# Nanobody design against a Bacillales transcriptional repressor

The target, a transcriptional repressor from Bacillales or possibly one domain of it: MDDHIVSVTQQVKHLGKRLTIQRRAVLLLMLTTRKFYTAKDIYHALKNEMPNITLSTVYTSLRFFVKMGIFKEHVHHDSPNQFECVVTMDEIQLPEVI

The starting nanobody: QVQLVESGGGLVQAGGSLRLSCAASGLTLSRYAMGWFRQAPGKEREFVAAISVLGSTNYADSVKGRFTISRDNSKNTQYLQMNSLKPEDTAVYYCAALDPIRRVSAENVEYWGQGTQVTVSS

Predicted structure:
């Protein structure tokens, strides 16, 4: 595990009490995969479990983890931006639900 | 090496019940959306049921209220409880490990099981 990944894991661990249920759900989904997804992909995946979730909430959650260095945002001119998780589930401890 | 191995199929009278199991090896089942598809002779493979990484379930209209998908992560196994079976449910049932985020469809299946025959007599 490189030093960047360890630092990100520690940051998420320290913020565990402050993660909303929506942010935790976005994190858990993205930790399962190395593929690129749009906010709409994530929104549709979460809608069945969280019927009241909005696309805006999904975007803000994704951008929160981009700022933390856990996700990376890929900007595209002619298509929706895509997000990827740059850490693995084995490289991060999942925050506890508060 | 990934394997999905179905069991629990067989012959049952209409109105009866069966429980299918799918044991996974070579993958951690909790990291996938898991599902069941079925294929009757001469027909295309069709969606039956799925369970997301987060535990949300989705069912084909033809099986809603009769079938229940579940999983046991400690056994790396998923299940399909099939109640009130009809002759129309006769098919080979396939376990599927699906992309955890993309929509549920056969195109997004990453691994298939070998299939188990379910035959419902009238």
């Amino acid at each position: 595990m490189d030093d960047h990944i360890v630092s990100v894991t520690q940051q998420v661990k320290h913020l565990g009490k402050r993660l909303t249920i929506q942010r935790r759900a976005v994190l858990l989904l993205m930790l399962t995969t190395r593929k690129f997804y749009t906010a709409k992909d994530i929104y549709h995946a979460l809608k069945n479990e969280m019927p009241n979730i909005t696309l805006s909430t999904v975007y803000t959650s994704l951008r929160f983890f981009v700022k933390m260095g856990i996700f990376k945002e890929h900007v595209h001119h002619d298509s929706p931006n895509q997000f990827e998780c740059v850490v693995t589930m084995d490289e991060i401890q999942l925050p506890e639900v508060i | 090496q990934v394997q999905l191995v179905e069991s629990g199929g067989g012959l049952v009278q209409a109105g009866g019940s069966l429980r299918l199991s799918c044991a996974a090896s070579g993958l951690t089942l909790s990291r996938y959306a898991m599902g069941w598809f079925r294929q009757a002779p001469g027909k295309e493979r069709e969606f039956v049921a799925a369970i997301s990484v987060l535990g949300s379930t989705n069912y084909a209209d033809s099986v809603k209220g009769r079938f229940t998908i579940s999983r046991d992560n400690s056994k790396n196994t998923q299940y399909l409880q099939m109640n009130s079976l009809k002759p129309e449910d006769t098919a080979v049932y396939y376990c599927a490990a699906l992309d955890p985020i993309r929509r549920v469809s056969a195109e997004n299946v990453e691994y298939w099981g070998q299939g188990t025959q379910v035959t419902v007599s009238s």

The site on the target had a helical part, made of Ala25, Leu28, Leu29, Met30, Thr32, Asp41, Ile42, Ala45, Leu46 and Glu49, and a loop part, made of Thr33, Arg34, Lys35 and Tyr37. All structures and binding effects here were computed, and only experiments could confirm them.

Each step altered the best design so far, called the parent, and was compared with it. Residues are numbered sequentially along each chain, without an antibody numbering scheme. The first parent was the starting nanobody, for which the model found no reliable binding position.

## The binder's three CDR loops

Step 1 made the change Arg31Phe in CDR1, and predicted affinity for the target went down. A flexible, positive side chain gave way to an aromatic ring. Neither version docked convincingly, so no particular contact could be blamed.

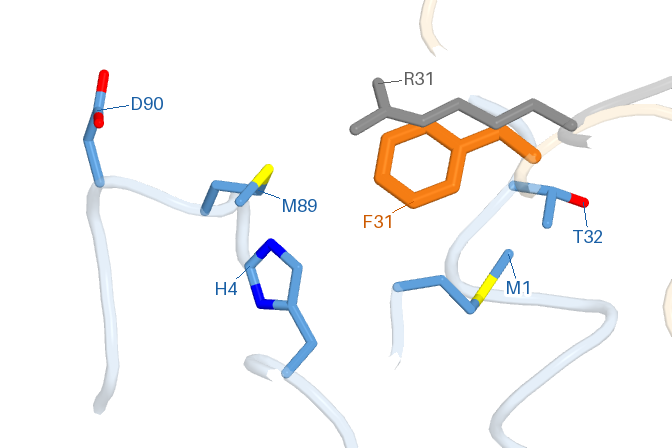
Arg31Phe with target His4, Thr32, Met89 and Asp90, showing the old side chain in gray, the new one in orange and the target's residues in blue. The close-ups each come from a single predicted structure, whose polar contacts are dashed; the text counts only contacts that most of the models share.

In step 2, the CDR2 variant Gly55Asp behaved as a compromised binder in the model. Aspartate adds a negative charge and restricts a backbone that glycine leaves free, but the placement was too uncertain to tell whether either mattered.

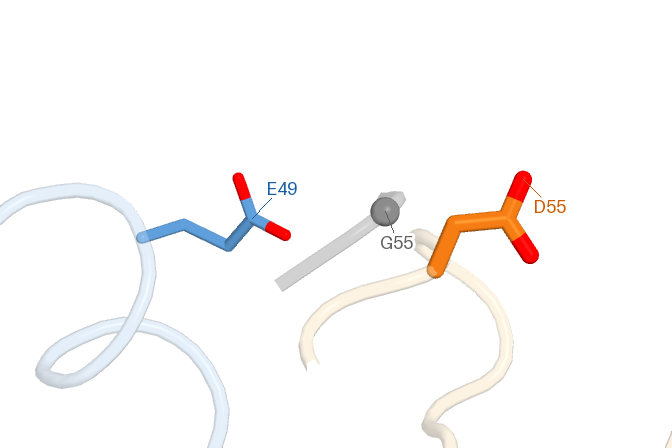
Gly55Asp with target Glu49.

After Ile101Met in CDR3, step 3, the binder was expected to bind more loosely. Methionine kept the position hydrophobic while trading a branched shape for a longer, more flexible one. The complex remained poorly defined.

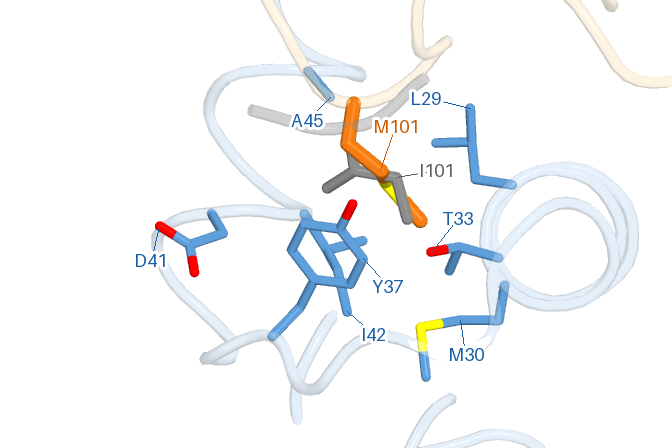
Ile101Met among target Leu29, Met30, Thr33, Tyr37 and Ile42.

Under Ser56Asn in CDR2, step 4, computed affinity fell. Both the serine hydroxyl and the larger asparagine amide can form hydrogen bonds, but neither had an identifiable partner on the target.

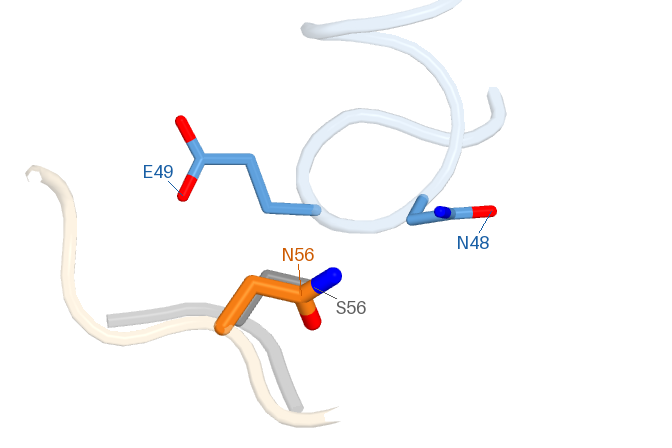
Ser56Asn with target Asn48 and Glu49.

The variant of step 5, Gly55Ser, was modelled as a weaker binder, again without a settled position. Since a small neutral residue had now failed here as well as an acidic one, charge alone seemed an unlikely explanation. The loop may have needed glycine's flexibility.

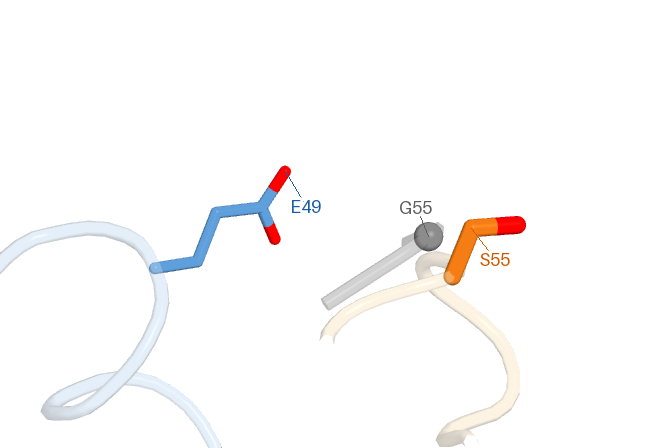
Gly55Ser with target Glu49.

Step 6 introduced Ile101Leu, after which the predicted grip was looser. Leucine has the same atoms as isoleucine but branches one carbon farther from the backbone. With no trustworthy complex, the cost could not be traced to contacts.

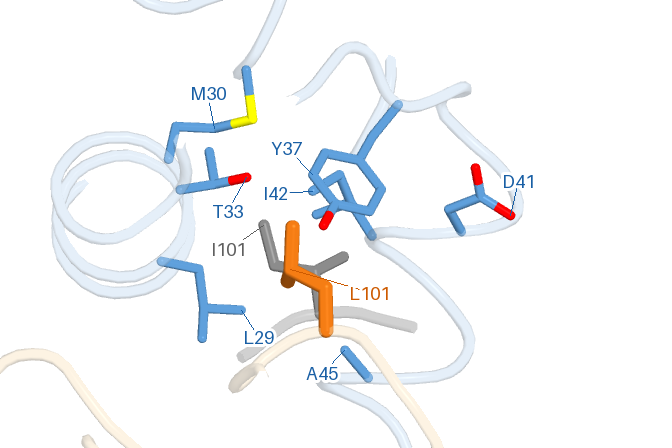
Ile101Leu among target Leu29, Met30, Thr33, Tyr37 and Ile42.

Under Ile101Arg, step 7, modelled affinity dropped. A long, charged side chain replaced a hydrophobic one, and the docking stayed ambiguous. None of these changes was kept, so the starting nanobody was still the parent.

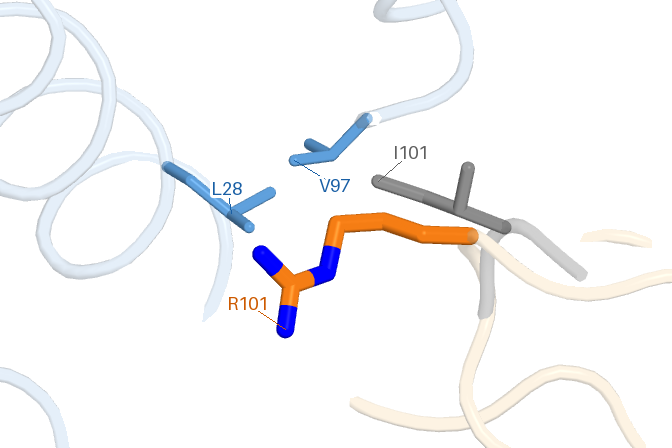
Ile101Arg with target Leu28 and Val97, the old binder laid onto the new pose.

## Binder positions 33 and 110

Step 8 combined Ala33Arg in CDR1 with Glu110Tyr in CDR3, and the variant behaved as a greatly improved binder in the prediction. For the first time, the nanobody took a well-defined position on the target. Its new Tyr110 lay against target Thr33 and formed a hydrogen bond with it, while its new Arg33 made no consistent contact with the target.

Tyrosine offers a flat packing surface and a hydroxyl, which plausibly suited a threonine with both a methyl and a hydroxyl of its own. Yet the arginine could have acted indirectly, for example by supporting the loops. Neither change was tried alone, so the credit belonged to the pair. Both were carried into the new parent.

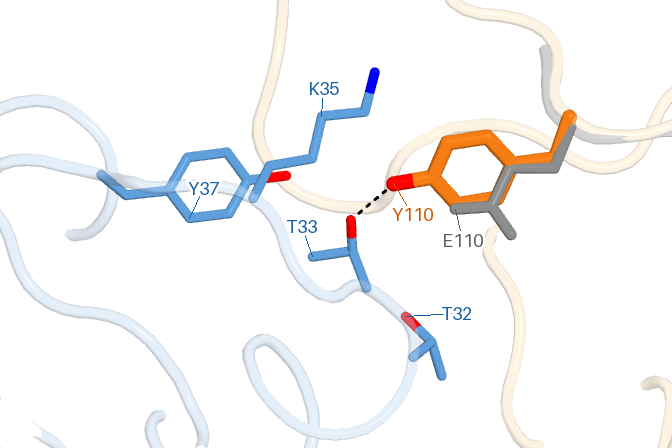
Glu110Tyr with target Thr32, Thr33, Lys35 and Tyr37, the old binder laid onto the new pose.

## The helical face and its borders

After Ser56Asn and Ile101Thr together, step 9, the binder was expected to bind far more loosely. In the parent, Ser56 rested on target Glu49 and hydrogen-bonded to it through both side chain and backbone. Ile101 nestled among target Leu29, Tyr37, Asp41, Ile42 and Ala45, a largely hydrophobic pocket.

The variant no longer docked reliably. Threonine probably filled that pocket less well and brought a hydroxyl into nonpolar surroundings, while asparagine may have upset the hydrogen-bond geometry. Their shares of the loss could not be separated.

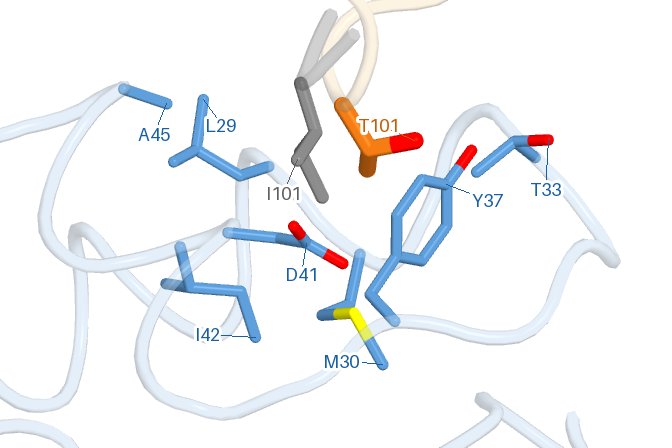
Ile101Thr among target Leu29, Tyr37, Asp41, Ile42 and Ala45, the variant laid onto the earlier design's pose.

Under Leu54Val in CDR2, step 10, predicted affinity went down sharply. The parent's Leu54 packed against target Ala25 and Glu49, and with valine the defined binding position disappeared. Valine is hydrophobic too, but it is shorter and branches next to the backbone, so it may have lacked the reach to cover this surface.

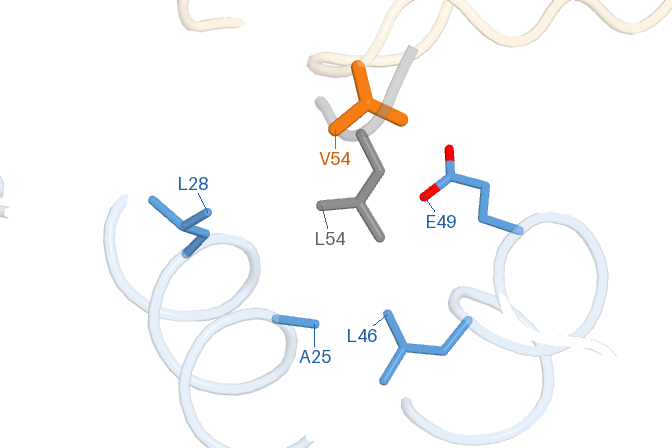
Leu54Val with target Ala25, Leu28, Leu46 and Glu49.

Step 11 tried Ile101Leu on the current parent, and the variant was computed to be a severely compromised binder. Isoleucine's fit against target Leu29, Tyr37, Ile42 and their neighbours gave way to an uncertain placement. Because this single change preserved size and hydrophobic character, it suggested that the pocket selected for shape. That reading also agreed with the earlier losses at position 101, although those had no clear structure behind them.

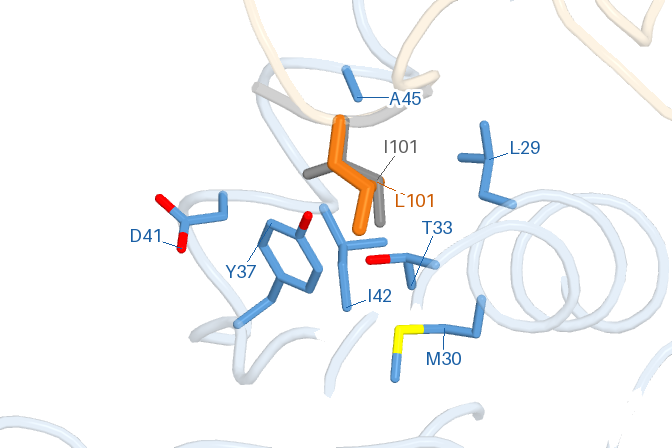
Ile101Leu among target Leu29, Tyr37, Asp41, Ile42 and Ala45.

After Asp99His in CDR3, step 12, modelled binding was much looser. The parent's Asp99 touched target Tyr37 and shared a hydrogen bond with it, whereas the histidine variant had no dependable interface. A carboxylate is a good acceptor for a tyrosine hydroxyl. The bulkier, mostly neutral histidine ring probably could not reproduce that arrangement.

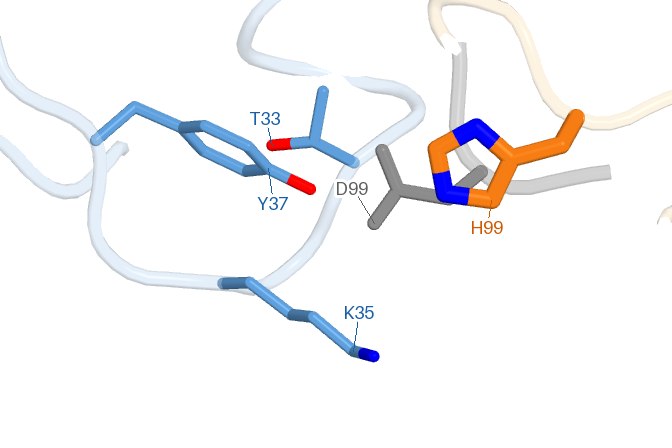
Asp99His with target Thr33, Lys35 and Tyr37.

Under the paired changes Ser52His and Ile101Trp, step 13, expected affinity fell steeply. Ser52 had formed a hydrogen bond with target Glu49, and Ile101 had occupied the hydrophobic pocket. With large rings at both positions, the model could no longer place the binder with confidence. Crowding was a reasonable guess, especially in a pocket that had not accepted leucine, but either change could have been responsible.

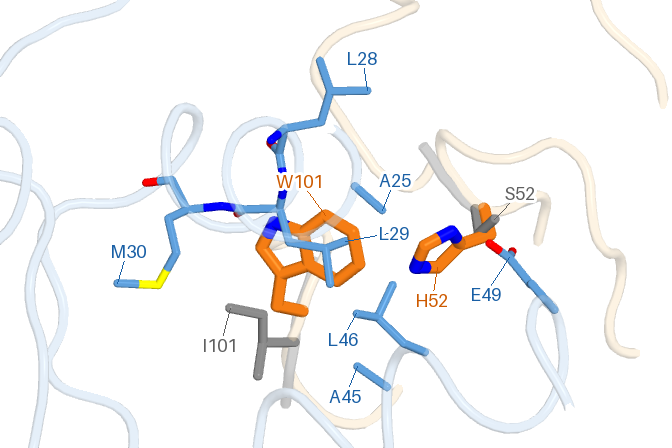
Ser52His and Ile101Trp with target Ala25, Leu28, Leu29, Ala45 and Glu49, the variant laid onto the earlier design's pose.

The variant of step 14 carried Ser52Asp and Ser56Lys, and it was predicted to be a far weaker binder. Both serines had been hydrogen-bond partners of target Glu49, and no clear complex survived their replacement. Aspartate would be expected to repel the glutamate. Lysine could in principle pair with it, but may have been too long for the serine's place. The result counted against the combination without settling the role of either change, and the design from step 8 remained the parent.

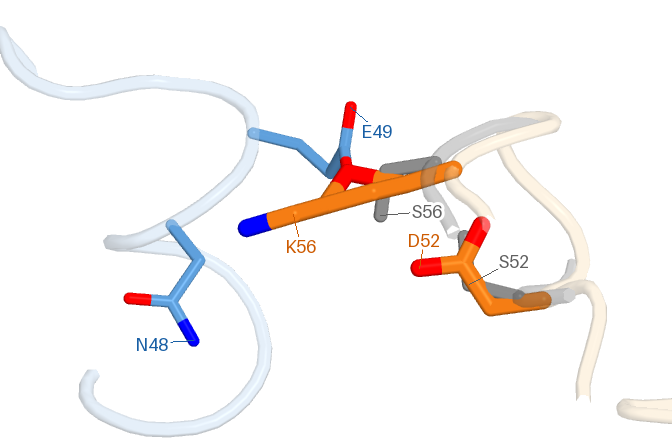
Ser52Asp and Ser56Lys with target Asn48 and Glu49.

## CDR3 and the target loop from Thr33 to Tyr37

After Arg102Met, step 15, the binder was expected to bind more tightly. The parent's Arg102 packed against target Lys35 and Tyr37, which put its positive charge close to that of the lysine. Methionine kept the packing on Tyr37 and no longer touched Lys35. The likely benefit was relief from charge repulsion, with a long, flexible side chain still available to lie against the ring.

The rest of the interface adjusted. Binder Leu54 gained contact with target Leu29, binder Pro100 lost its contact with that same leucine, and binder Ser56 lost its backbone hydrogen bond to target Glu49. Met102 was carried into the new parent.

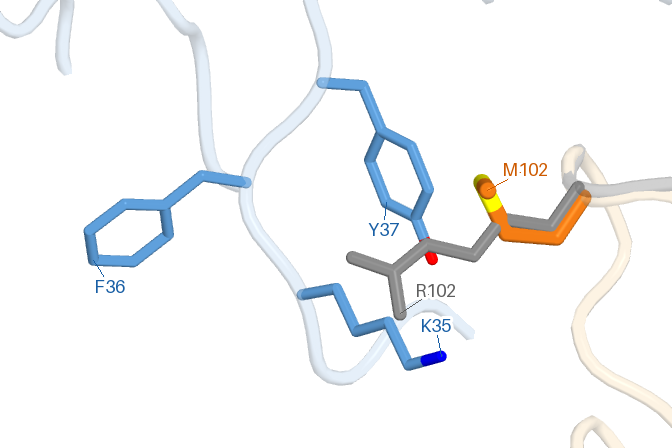
Arg102Met with target Lys35, Phe36 and Tyr37.

Under Pro100Lys together with Tyr110Phe, step 16, computed affinity went down heavily. Pro100 had sat against target Thr33. In this parent, Tyr110 lay along target Arg34 and hydrogen-bonded to its backbone. The variant lost its defined position altogether. Phenylalanine lacks tyrosine's hydroxyl, while lysine removes proline's constraint on the loop and adds positive charge near an already basic stretch of the target. Any of these could have contributed.

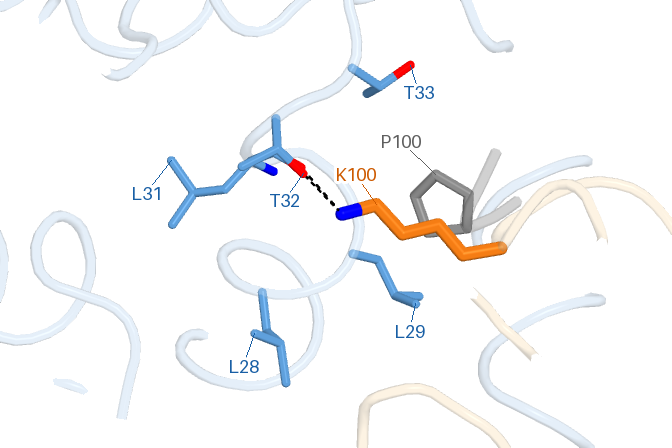
Pro100Lys with target Leu28, Leu29, Thr32 and Thr33.

In step 17, the variant Tyr110Gly behaved as a poorer binder in the model. Glycine made no lasting contact, so both the packing on target Arg34 and the hydrogen bond to its backbone were gone. Elsewhere, binder Tyr32 left target Thr32, binder Leu54 left target Leu29, and binder Tyr111 lost a hydrogen bond to target Arg34. Binder Arg31 now touched target Thr32, and binder Asp99 formed a salt bridge with target Lys35, but these gains did not make up the difference.

Tyrosine therefore appeared to help hold this edge of the interface. Still, removing its whole side chain cost less than the double change of step 16. This hinted that Pro100Lys had contributed to that larger loss, though it was never tried alone. The parent kept Tyr110.

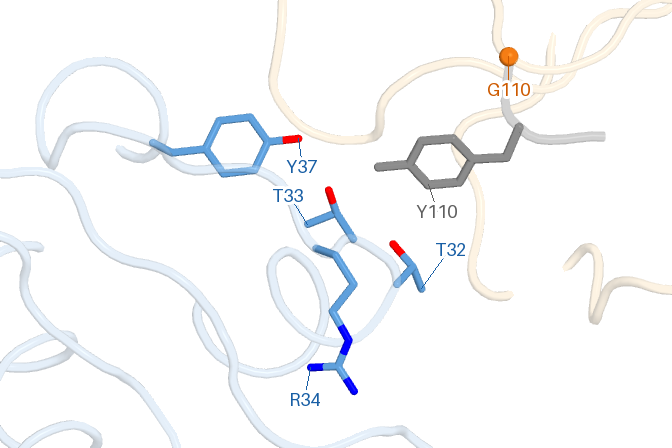
Tyr110Gly with target Thr32, Thr33, Arg34 and Tyr37.

After Tyr111Asp, step 18, predicted binding was tighter. Tyr111 had packed on target Arg34 and formed a hydrogen bond with it. Aspartate replaced those contacts with a salt bridge to the same arginine, and the pairing of opposite charges was apparently worth more than the ring. Across the interface, binder Val53 gained packing on target Leu29, and binder Ser56 recovered its backbone hydrogen bond to target Glu49. The change was kept.

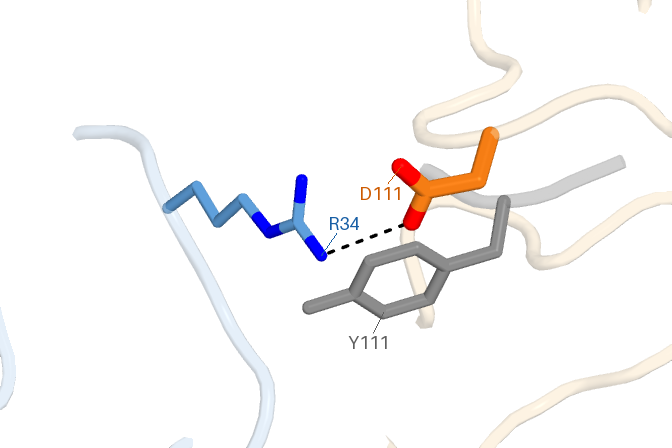
Tyr111Asp with target Arg34.

## The assembled interface

The best design overall came from step 18 and carried Ala33Arg, Arg102Met, Glu110Tyr and Tyr111Asp. It had a well-defined modelled interface and was predicted to bind far better than the starting nanobody.

Its sequence: QVQLVESGGGLVQAGGSLRLSCAASGLTLSRYRMGWFRQAPGKEREFVAAISVLGSTNYADSVKGRFTISRDNSKNTQYLQMNSLKPEDTAVYYCAALDPIMRVSAENVYDWGQGTQVTVSS

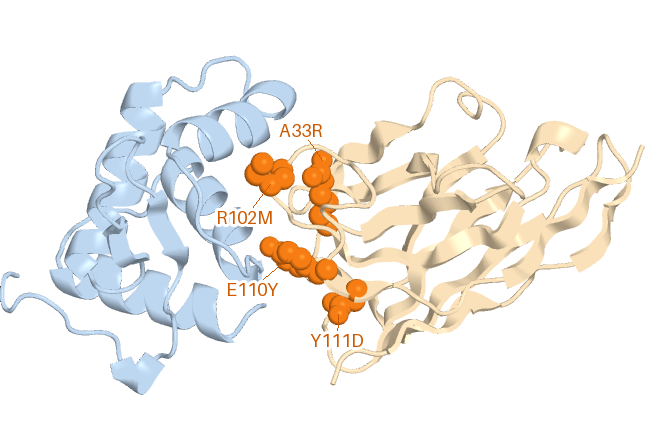
The whole final complex, with the target in pale blue, the binder in pale orange and the side chains that differ from the start as orange spheres.

## What this target wants from a binder

On the helical face, the predictions favored hydrophobic side chains of a particular shape. Binder Ile101 filled the pocket formed by target Leu29, Thr33, Tyr37, Asp41, Ile42 and Ala45. Binder Val53 and Leu54 covered target Leu28 and Leu29, with Leu54 also reaching Ala25 and Glu49, while binder Tyr32 rested on target Thr32. Beside target Glu49, the favored designs kept small hydroxyl side chains, Ser52 and Ser56, although the evidence at that interface came from paired changes.

Along the target loop, the predictions favored binder Asp99 as a hydrogen-bond acceptor for Tyr37, an uncharged Met102 against the same ring, and an acidic Asp111 opposite Arg34. Binder Pro100 packed on target Thr33. Binder Tyr110 tied the region together, lying on target Thr33 and Arg34 and hydrogen-bonding to the Arg34 backbone and to Tyr37. It arrived with binder Arg33, whose own contribution remained unknown.

The predictions argued against a positive charge next to target Lys35, against stripping the side chain from binder position 110, and against histidine at position 99. They also disfavored larger or charged replacements for the serines, in the combinations tried. Even conservative hydrophobic changes, Leu54Val and Ile101Leu, carried large computed costs, so the models favored matching shape on the helices and complementing charge along the loop.